# Designing a minibinder against a TetR family regulator

The target is a TetR family transcriptional regulator from Bacillota.

Target sequence: MRRKNLDHELIQGYIEEALFKLMEKKDFEKISVGEIAEVAGVHRATFYRHFTSKEDVVVQYLSNLLTSSQDQALLKINFKAYILPVFQTLYDHKREMLCIHHAHLSSLLSHVLEDYFDFHELSLPTEKQSHLDQEDYAMAYRIGGIYFCLVLWLCHDMGETPEEMAQMAASL

Starting binder sequence: VTDAALREGKELLRERLRRAKRGFRDDPEAMARFRREIRAAYEVFARYRRARGYSEADLQEFLRDADEFSDEEFLDTVEGFLA

Modelled complex:
């Protein structure tokens, strides 16, 4: 029985929407957990059951959007096809992405991208042996480049299409 | 502190949570000790969330809000955090 999981996701969705509604009206810095809870129709205690802070709401929102579902083999074979879903997903949520950008929270995307590319498993081994080669550093370079391309895209109100973004990222 | 160490710390606190839930109405001093333990744990966990934007102000907001919670509301909040 997974009714508790469905209720959990619904409550998280109410809190997320409440936060984005408030972000359209006032500075993120001035938004309180109490205000978010009130708009979401939940108690403050319920907010803290799900999130540690208002920033955590944004982090979990982004992490859930960019859950890696791609075949990692595409990373080597067809990078454009690998990265296009990232741009498409962010574009489909343009309203929220622009809210996050205007709140100066775009740096949270870097951590989500690291998880998406499974960067910590590829580049920062916990094993004894690891002398990283040029390919390892090339991937780190590419992830960093994609992050700043996303920031530029946000700065220009996401004017390029996801296809244009994926094509540019694949050419770099 | 690793993610594994954080998971182990949360598991140890879950047993203390179960004990608090069974007895908080009958033992106010045990509940007060539990609230202090949880406050200390939240301060430790906050250190590992700074990279994701968790600030000292966010911690203090939680602690102020939690001071206003009933014992039942507080236990419910902690149950979600430790889940």
């Amino acid at each position: 029985m997974r009714r508790k999981n469905l209720d959990h996701e619904l409550i998280q969705g109410y809190i997320e929407e409440a936060l984005f509604k408030l972000m359209e009206k006032k500075d993120f810095e001035k938004i309180s957990v109490g205000e978010i809870a009130e708009v979401a129709g939940v108690h403050r205690a319920t907010f803290y059951r799900h999130f540690t802070s208002k920033e955590d709401v944004v982090v979990q929102y982004l992490s859930n959007l960019l859950t890696s579902s791609q075949d990692q083999a595409l990373l080597k074979i067809n990078f454009k096809a690998y990265i296009l879903p990232v741009f498409q997903t962010l574009y489909d949520h343009k309203r929220e992405m622009l809210c996050i950008h205007h709140a100066h929270l775009s740096s949270l995307l870097s951590h989500v991208l690291e998880d998406y590319f499974d960067f910590h498993e590829l580049s920062l081994p916990t094993e004894k042996q690891s002398h990283l080669d040029q390919e390892d550093y090339a991937m780190a370079y590419r992830i960093g480049g994609i992050y700043f391309c996303l920031v530029l895209w946000l700065c220009h109100d996401m004017g390029e299409t996801p296809e244009e973004m994926a094509q540019m990222a694949a050419s770099l | 502190v690793t993610d594994a160490a954080l998971r182990e710390g949360k598991e140890l606190l879950r047993e203390r949570l179960r004990r608090a839930k069974r007895g908080f109405r009958d033992d106010p001093e045990a509940m007060a000790r539990f609230r202090r333990e949880i406050r200390a744990a939240y301060e430790v966990f906050a250190r590992y969330r700074r990279a994701r934007g968790y600030s000292e102000a966010d911690l203090q907001e939680f602690l102020r809000d939690a001071d206003e919670f009933s014992d039942e509301e507080f236990l419910d909040t902690v149950e979600g955090f430790l889940a």

All structures and binding effects described here are computed, not measured.

## Design 1

In this binder, mutating arginine 52 to lysine and threonine 77 to alanine boosts predicted binding. Arg52, in helix 2, forms a salt bridge with the target's Asp115, whereas Lys52 has no lasting contact. In helix 4, Thr77 hydrogen-bonds to the backbone of target Ala45 and lies against target Tyr48; Ala77 simply rests on Ala45.

The binder's Glu73 also comes to lie against target His43 and Ala45. A smaller residue at 77 may let helix 4 settle better, but neither mutation is tested alone here. Both carry forward in the incumbent, the best design so far.

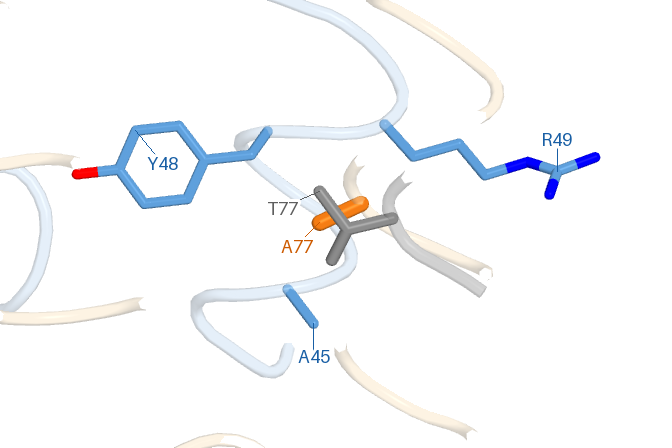
Threonine 77 to alanine near target Ala45, Tyr48 and Arg49, with the old side chain gray, the new one orange and target residues blue. In every panel, a dashed line is a polar contact in that particular model; the text goes by what most predictions agree on, which may be fewer bonds.

## Design 2

If the binder is given aspartate 65 to asparagine and glycine 80 to serine, it is predicted to bind far worse than the incumbent. Asp65, in helix 3, nestles against the target's Arg44 and Tyr48, forming a salt bridge with the first and a hydrogen bond with the second. Asparagine keeps the shape but loses the charge. Gly80, in helix 4, only grazes target Tyr48 and Arg49. The variant cannot be placed reliably on the target, and either mutation could be responsible.

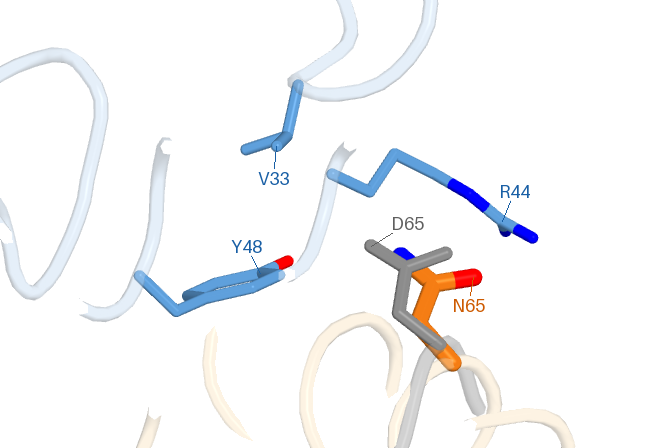
Aspartate 65 to asparagine, overlaid on the incumbent's pose, with target Val33, Arg44 and Tyr48.

## Design 3

Put simply, mutating aspartate 65 to glutamine, aspartate 76 to phenylalanine and alanine 77 to glutamine makes the modelled binder stick much less tightly. No dependable binding arrangement emerges. The mutations remove the charges that pair Asp65 with target Arg44 and Asp76, in helix 4, with target Arg49. They also add bulk where Ala77 meets target Ala45. Lost charge and crowding are both plausible causes.

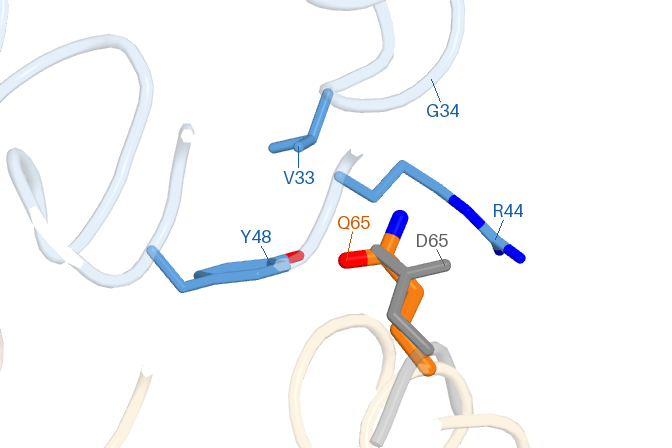
Aspartate 65 to glutamine, overlaid on the incumbent's pose, with target Val33, Gly34, Arg44 and Tyr48.

## Design 4

For glutamate 61 to aspartate, the predicted outcome against the incumbent is a large loss. Glu61 extends from helix 3 to lie against the target's Val33 and hydrogen-bond to its backbone. Asp61 does neither and merely brushes target Tyr48. The charge is unchanged, so reach is the likely issue: a side chain one carbon shorter seems unable to meet that backbone.

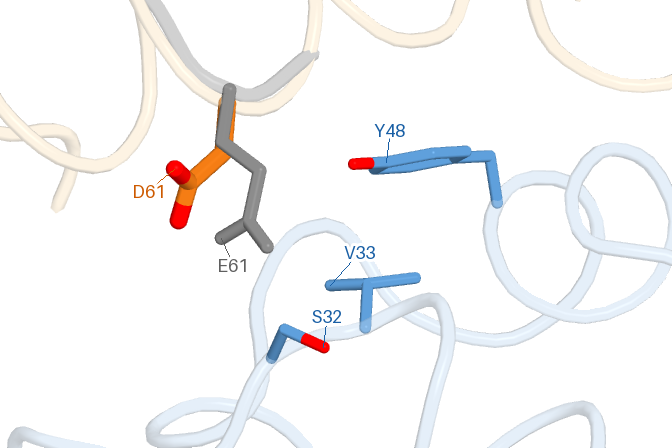
Glutamate 61 to aspartate, with target Ser32, Val33 and Tyr48.

## Design 5

Here is the call for aspartate 58 to serine, phenylalanine 62 to tyrosine and aspartate 76 to glutamate: predicted binding is up. In helix 3, Asp58 touches target Ser53, while Ser58 hydrogen-bonds to target Glu55. A neutral hydroxyl plausibly suits this acidic neighbor better than another negative charge. Tyr62 keeps the contact Phe62 makes with target Tyr48. Glu76 trades the salt bridge with target Arg49 for packing against Ala45 and Arg49 and a hydrogen bond to Thr46.

Elsewhere, the binder's Tyr42 gains a hydrogen bond to the backbone of target Thr52, and the backbone of Lys52 gains one to target His111. The binder's Tyr54 leaves Thr52 and meets target Glu55. The credit cannot be divided, and all three mutations enter the incumbent.

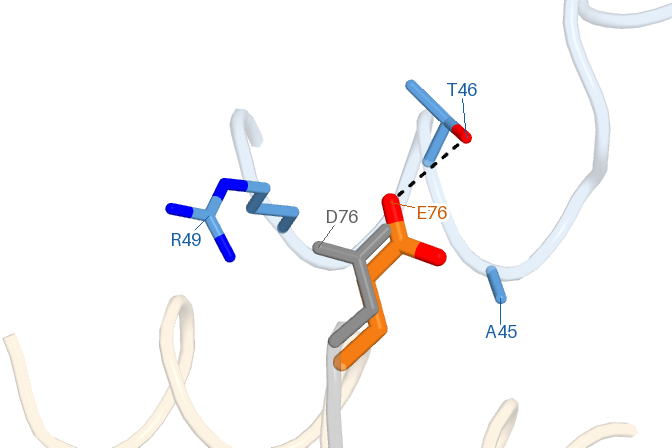
Aspartate 76 to glutamate, with target Ala45, Thr46 and Arg49.

## Design 6

The tyrosine 54 to lysine variant falls far short of the incumbent in predicted binding. Tyr54, in the loop between helices 2 and 3, lies against the target's Glu55 and Asp56. Lysine might seem a natural partner for these acids, yet it holds no stable contact. The hydrogen bonds from binder Tyr42 to target Thr52 and from binder Ser55 to target Glu55 also disappear. The ring probably steadies this region in a way a flexible positive side chain cannot.

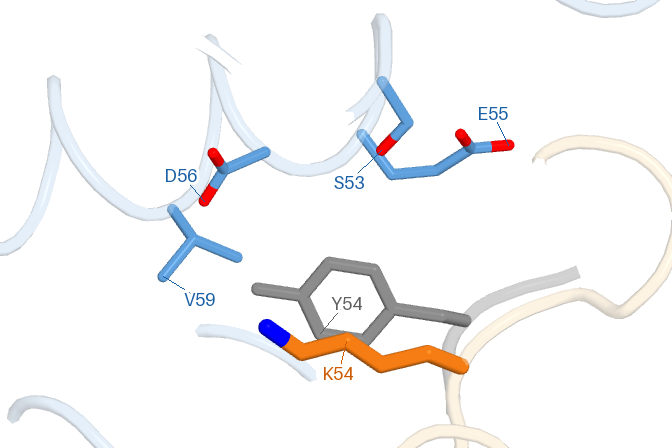
Tyrosine 54 to lysine, with target Ser53, Glu55, Asp56 and Val59.

## Design 7

In this binder, mutating glycine 23 to asparagine does not appreciably alter predicted binding. Neither residue at this loop position stays in contact with the target, which probably explains the tolerance. The incumbent keeps Gly23.

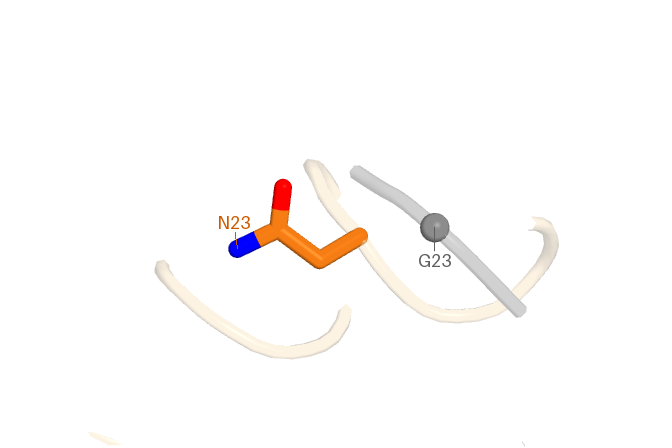
Glycine 23 to asparagine, with no target residue near enough to show.

## Design 8

Given aspartate 65 to isoleucine, the binder is expected to bind far worse. It no longer finds a convincing position on the target. Isoleucine is branched and nonpolar, able neither to pair with target Arg44 nor to hydrogen-bond with target Tyr48. This lone mutation shows that a change at 65 can suffice to undo the modelled complex.

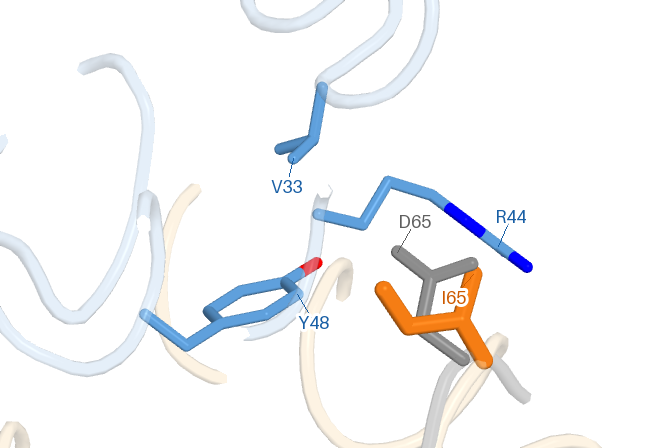
Aspartate 65 to isoleucine, overlaid on the incumbent's pose, with target Val33, Arg44 and Tyr48.

## Design 9

Put simply, mutating arginine 49 to tyrosine, aspartate 65 to isoleucine and glutamate 73 to proline greatly loosens the binder's predicted hold. The binder's Arg49, in helix 2, only skims target Thr52 and Asp56. Glu73 hydrogen-bonds to target His43, a bond proline cannot preserve. The variant has no reliable placement, but Ile65 alone has that effect, so little is learned about the other two mutations.

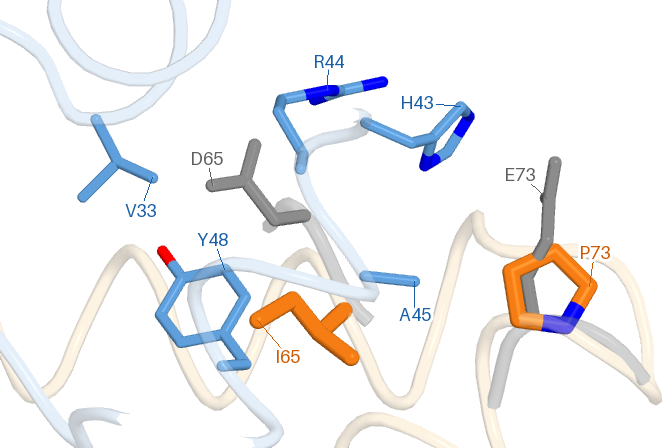
Aspartate 65 to isoleucine and glutamate 73 to proline, overlaid on the incumbent's pose, with target Val33, His43, Arg44, Ala45 and Tyr48.

## Design 10

For tyrosine 42 to histidine and phenylalanine 69 to histidine, the computed outcome is a large loss relative to the incumbent. Tyr42 reaches from helix 2 to the backbone of target Thr52. Phe69, in the loop before helix 4, covers target His43, Arg44, Ala45 and Tyr48. Smaller and more polar, histidine may lack the reach for one role or the nonpolar surface for the other. The variant's position is too uncertain to tell which.

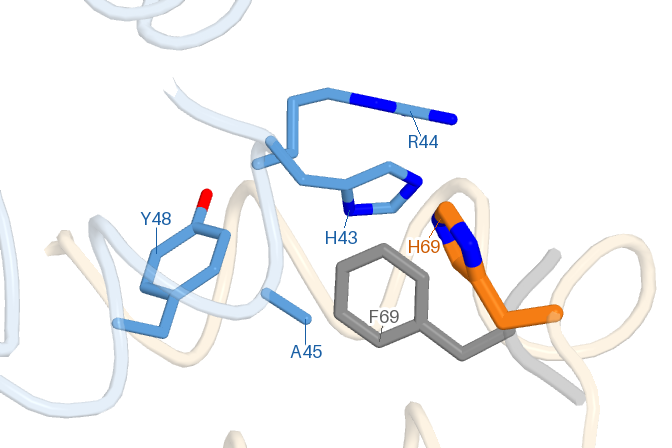
Phenylalanine 69 to histidine, overlaid on the incumbent's pose, with target His43, Arg44, Ala45 and Tyr48.

## Design 11

The call for tyrosine 62 to leucine, glutamate 73 to lysine and glutamate 76 to leucine is that predicted binding is sharply down. No trustworthy complex results. Position 62 loses the ring that meets target Tyr48, position 73 reverses its charge beside target His43, and position 76 can no longer hydrogen-bond to target Thr46. Any of these could contribute, and removing acids beside an arginine-bearing target surface is probably costly.

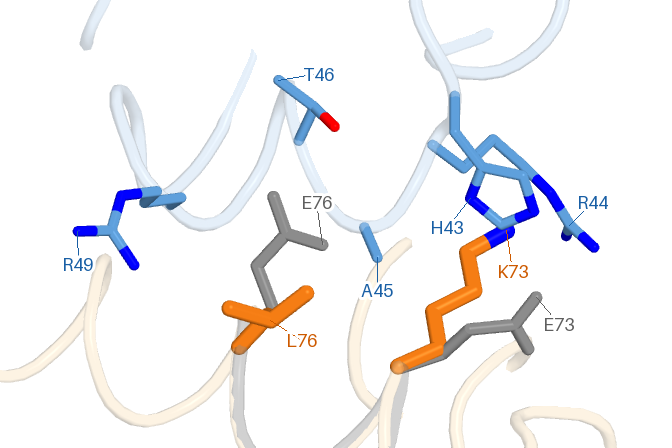
Glutamate 76 to leucine and glutamate 73 to lysine, overlaid on the incumbent's pose, with target His43, Arg44, Ala45, Thr46 and Arg49.

## Design 12

The variant with lysine 52 to tyrosine, glutamate 73 to aspartate and glutamate 76 to asparagine greatly underperforms the incumbent in modelled binding. Its placement is again unresolved. Both glutamates give way to shorter residues, which may fall short of target His43 and Thr46, and position 76 loses its charge. Lys52 bonds to target His111 through its backbone, which tyrosine retains, although the ring's bulk could interfere. The effects cannot be separated.

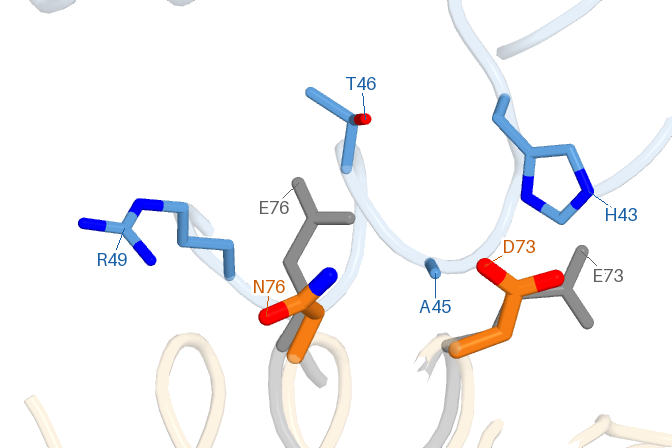
Glutamate 76 to asparagine and glutamate 73 to aspartate, overlaid on the incumbent's pose, with target His43, Ala45, Thr46 and Arg49.

## Design 13

In this binder, mutating leucine 59 to alanine improves predicted binding. Neither side chain at this helix 3 position has a persistent target contact. Elsewhere, Glu76 gains a salt bridge with target Arg49 while Glu79 loses one, and Lys52 loses its backbone hydrogen bond to target His111. These shifts do not clearly explain the gain; the smaller residue may adjust how the binder's helices sit together. Ala59 joins the incumbent.

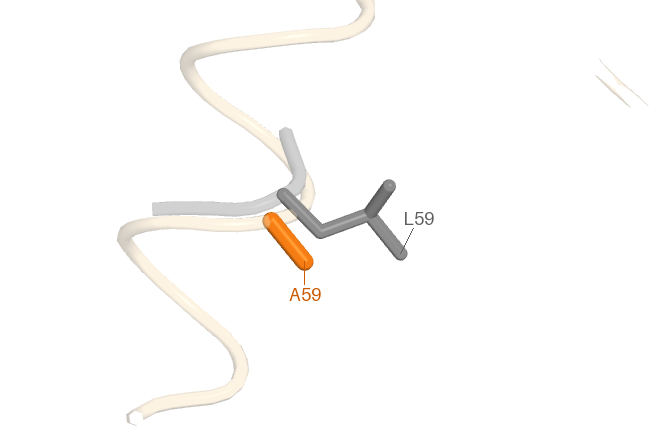
Leucine 59 to alanine, with no target residue within drawing range.

## Design 14

With aspartate 3 to glutamate and phenylalanine 81 to tyrosine, the binder is expected to bind much as before. Position 3, in helix 1, engages the target with neither residue. In helix 4, Phe81 grazes target Tyr48 and Thr52, while Tyr81 settles against Thr52. The binder's Phe45 loses its own contact with Thr52, so one ring may simply replace another. The incumbent stands.

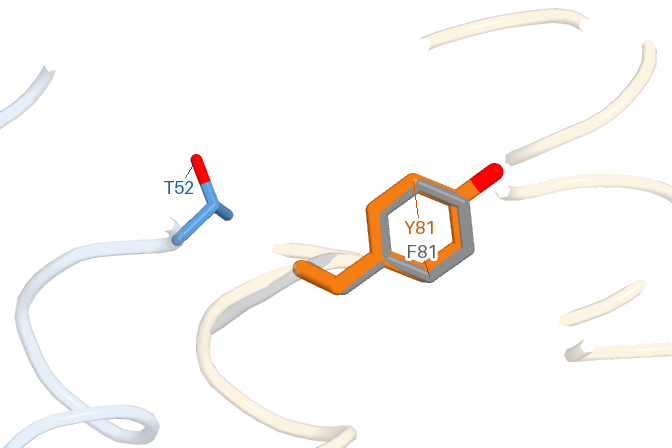
Phenylalanine 81 to tyrosine, with target Thr52.

## Design 15

Put simply, mutating glutamate 61 to leucine and aspartate 65 to asparagine makes the binder stick far less tightly in the prediction. No credible arrangement is found. Leucine's side chain cannot hydrogen-bond to the backbone of target Val33, and asparagine cannot form a salt bridge with target Arg44. The result agrees with designs 4 and 8, though it isolates neither mutation.

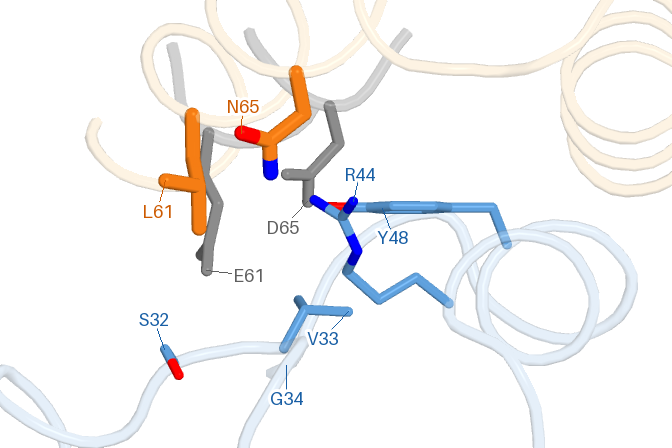
Glutamate 61 to leucine and aspartate 65 to asparagine, overlaid on the incumbent's pose, with target Ser32, Val33, Gly34, Arg44 and Tyr48.

## Design 16

For lysine 52 to arginine, the predicted outcome against the incumbent is a wash. Both long, basic side chains rest against target His111, and arginine does not recover its original salt bridge with target Asp115. This hints that Ala77 matters more than Lys52 in design 1, although the surrounding sequence now differs. Lys52 stays.

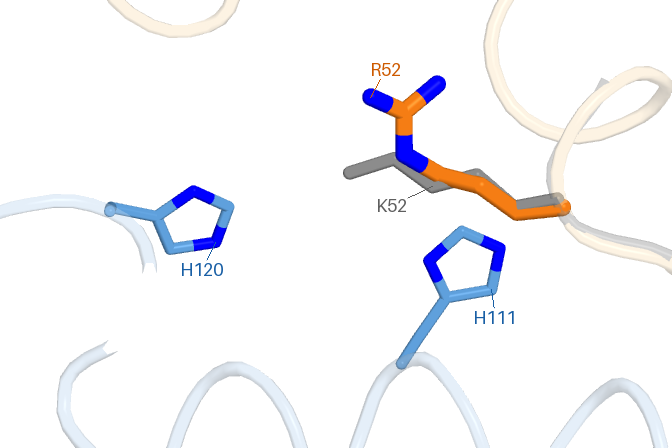
Lysine 52 to arginine, with target His111 and His120.

## Design 17

The call for aspartate 3 to glutamate, leucine 13 to glycine and lysine 52 to arginine is that predicted binding is flat. Positions 3 and 13, in helix 1, have no sustained target contact before or after. Arg52 again meets target His111, and the binder's Ala77 picks up a contact with target Ala45. Glycine generally destabilizes helices, so unchanged predicted binding need not mean unchanged stability. The incumbent is retained.

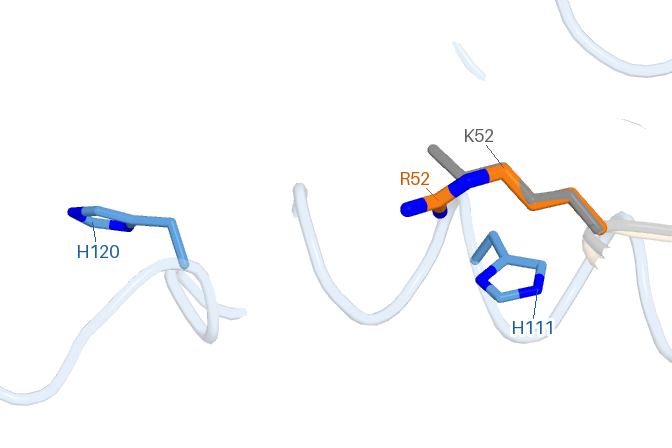
Lysine 52 to arginine in the triple mutant, with target His111 and His120.

## What the target wants from a binder

The best overall is design 13, predicted to bind far better than the starting binder, with a confidently modelled interface. It carries Lys52, Ser58, Ala59, Tyr62, Glu76 and Ala77.

Final sequence: VTDAALREGKELLRERLRRAKRGFRDDPEAMARFRREIRAAYEVFARYRRAKGYSEASAQEYLRDADEFSDEEFLEAVEGFLA

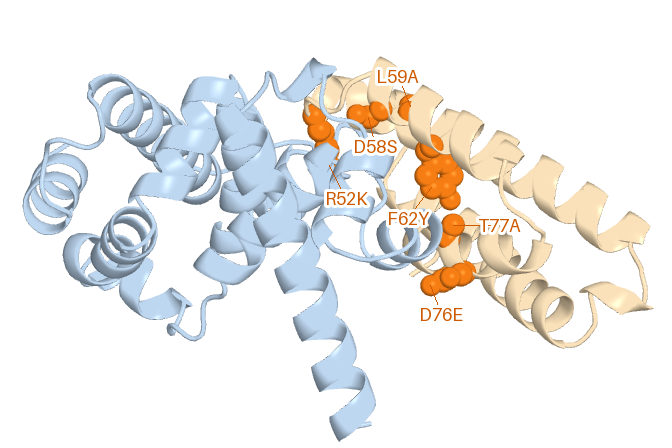
The final complex, with the target pale blue, the binder pale orange and side chains that differ from the start as orange spheres.

Single mutations give the firmest guidance. The predictions favor glutamate at binder position 61, long enough to reach the backbone of target Val33; aspartate at 65, engaging target Arg44 and Tyr48; and tyrosine at 54, lying against target Glu55, Asp56, Val59 and Leu108. They also prefer alanine to leucine at 59 and accept either lysine or arginine at 52.

Combined mutations give more tentative support to aromatic rings at binder positions 62 and 69 against target Tyr48, and to Tyr42 reaching the backbone of target Thr52. The same holds for glutamates at 73 and 76 facing target His43, Thr46 and Arg49, a small residue at 77, and a neutral hydrogen-bond donor at 58 beside target Glu55.

The predictions argue against shortening Glu61, removing the charge of Asp65, trading the Tyr54 ring for lysine, or stripping the acids at 73 and 76 together. They favor acids that reach their partners precisely, supported by aromatic packing.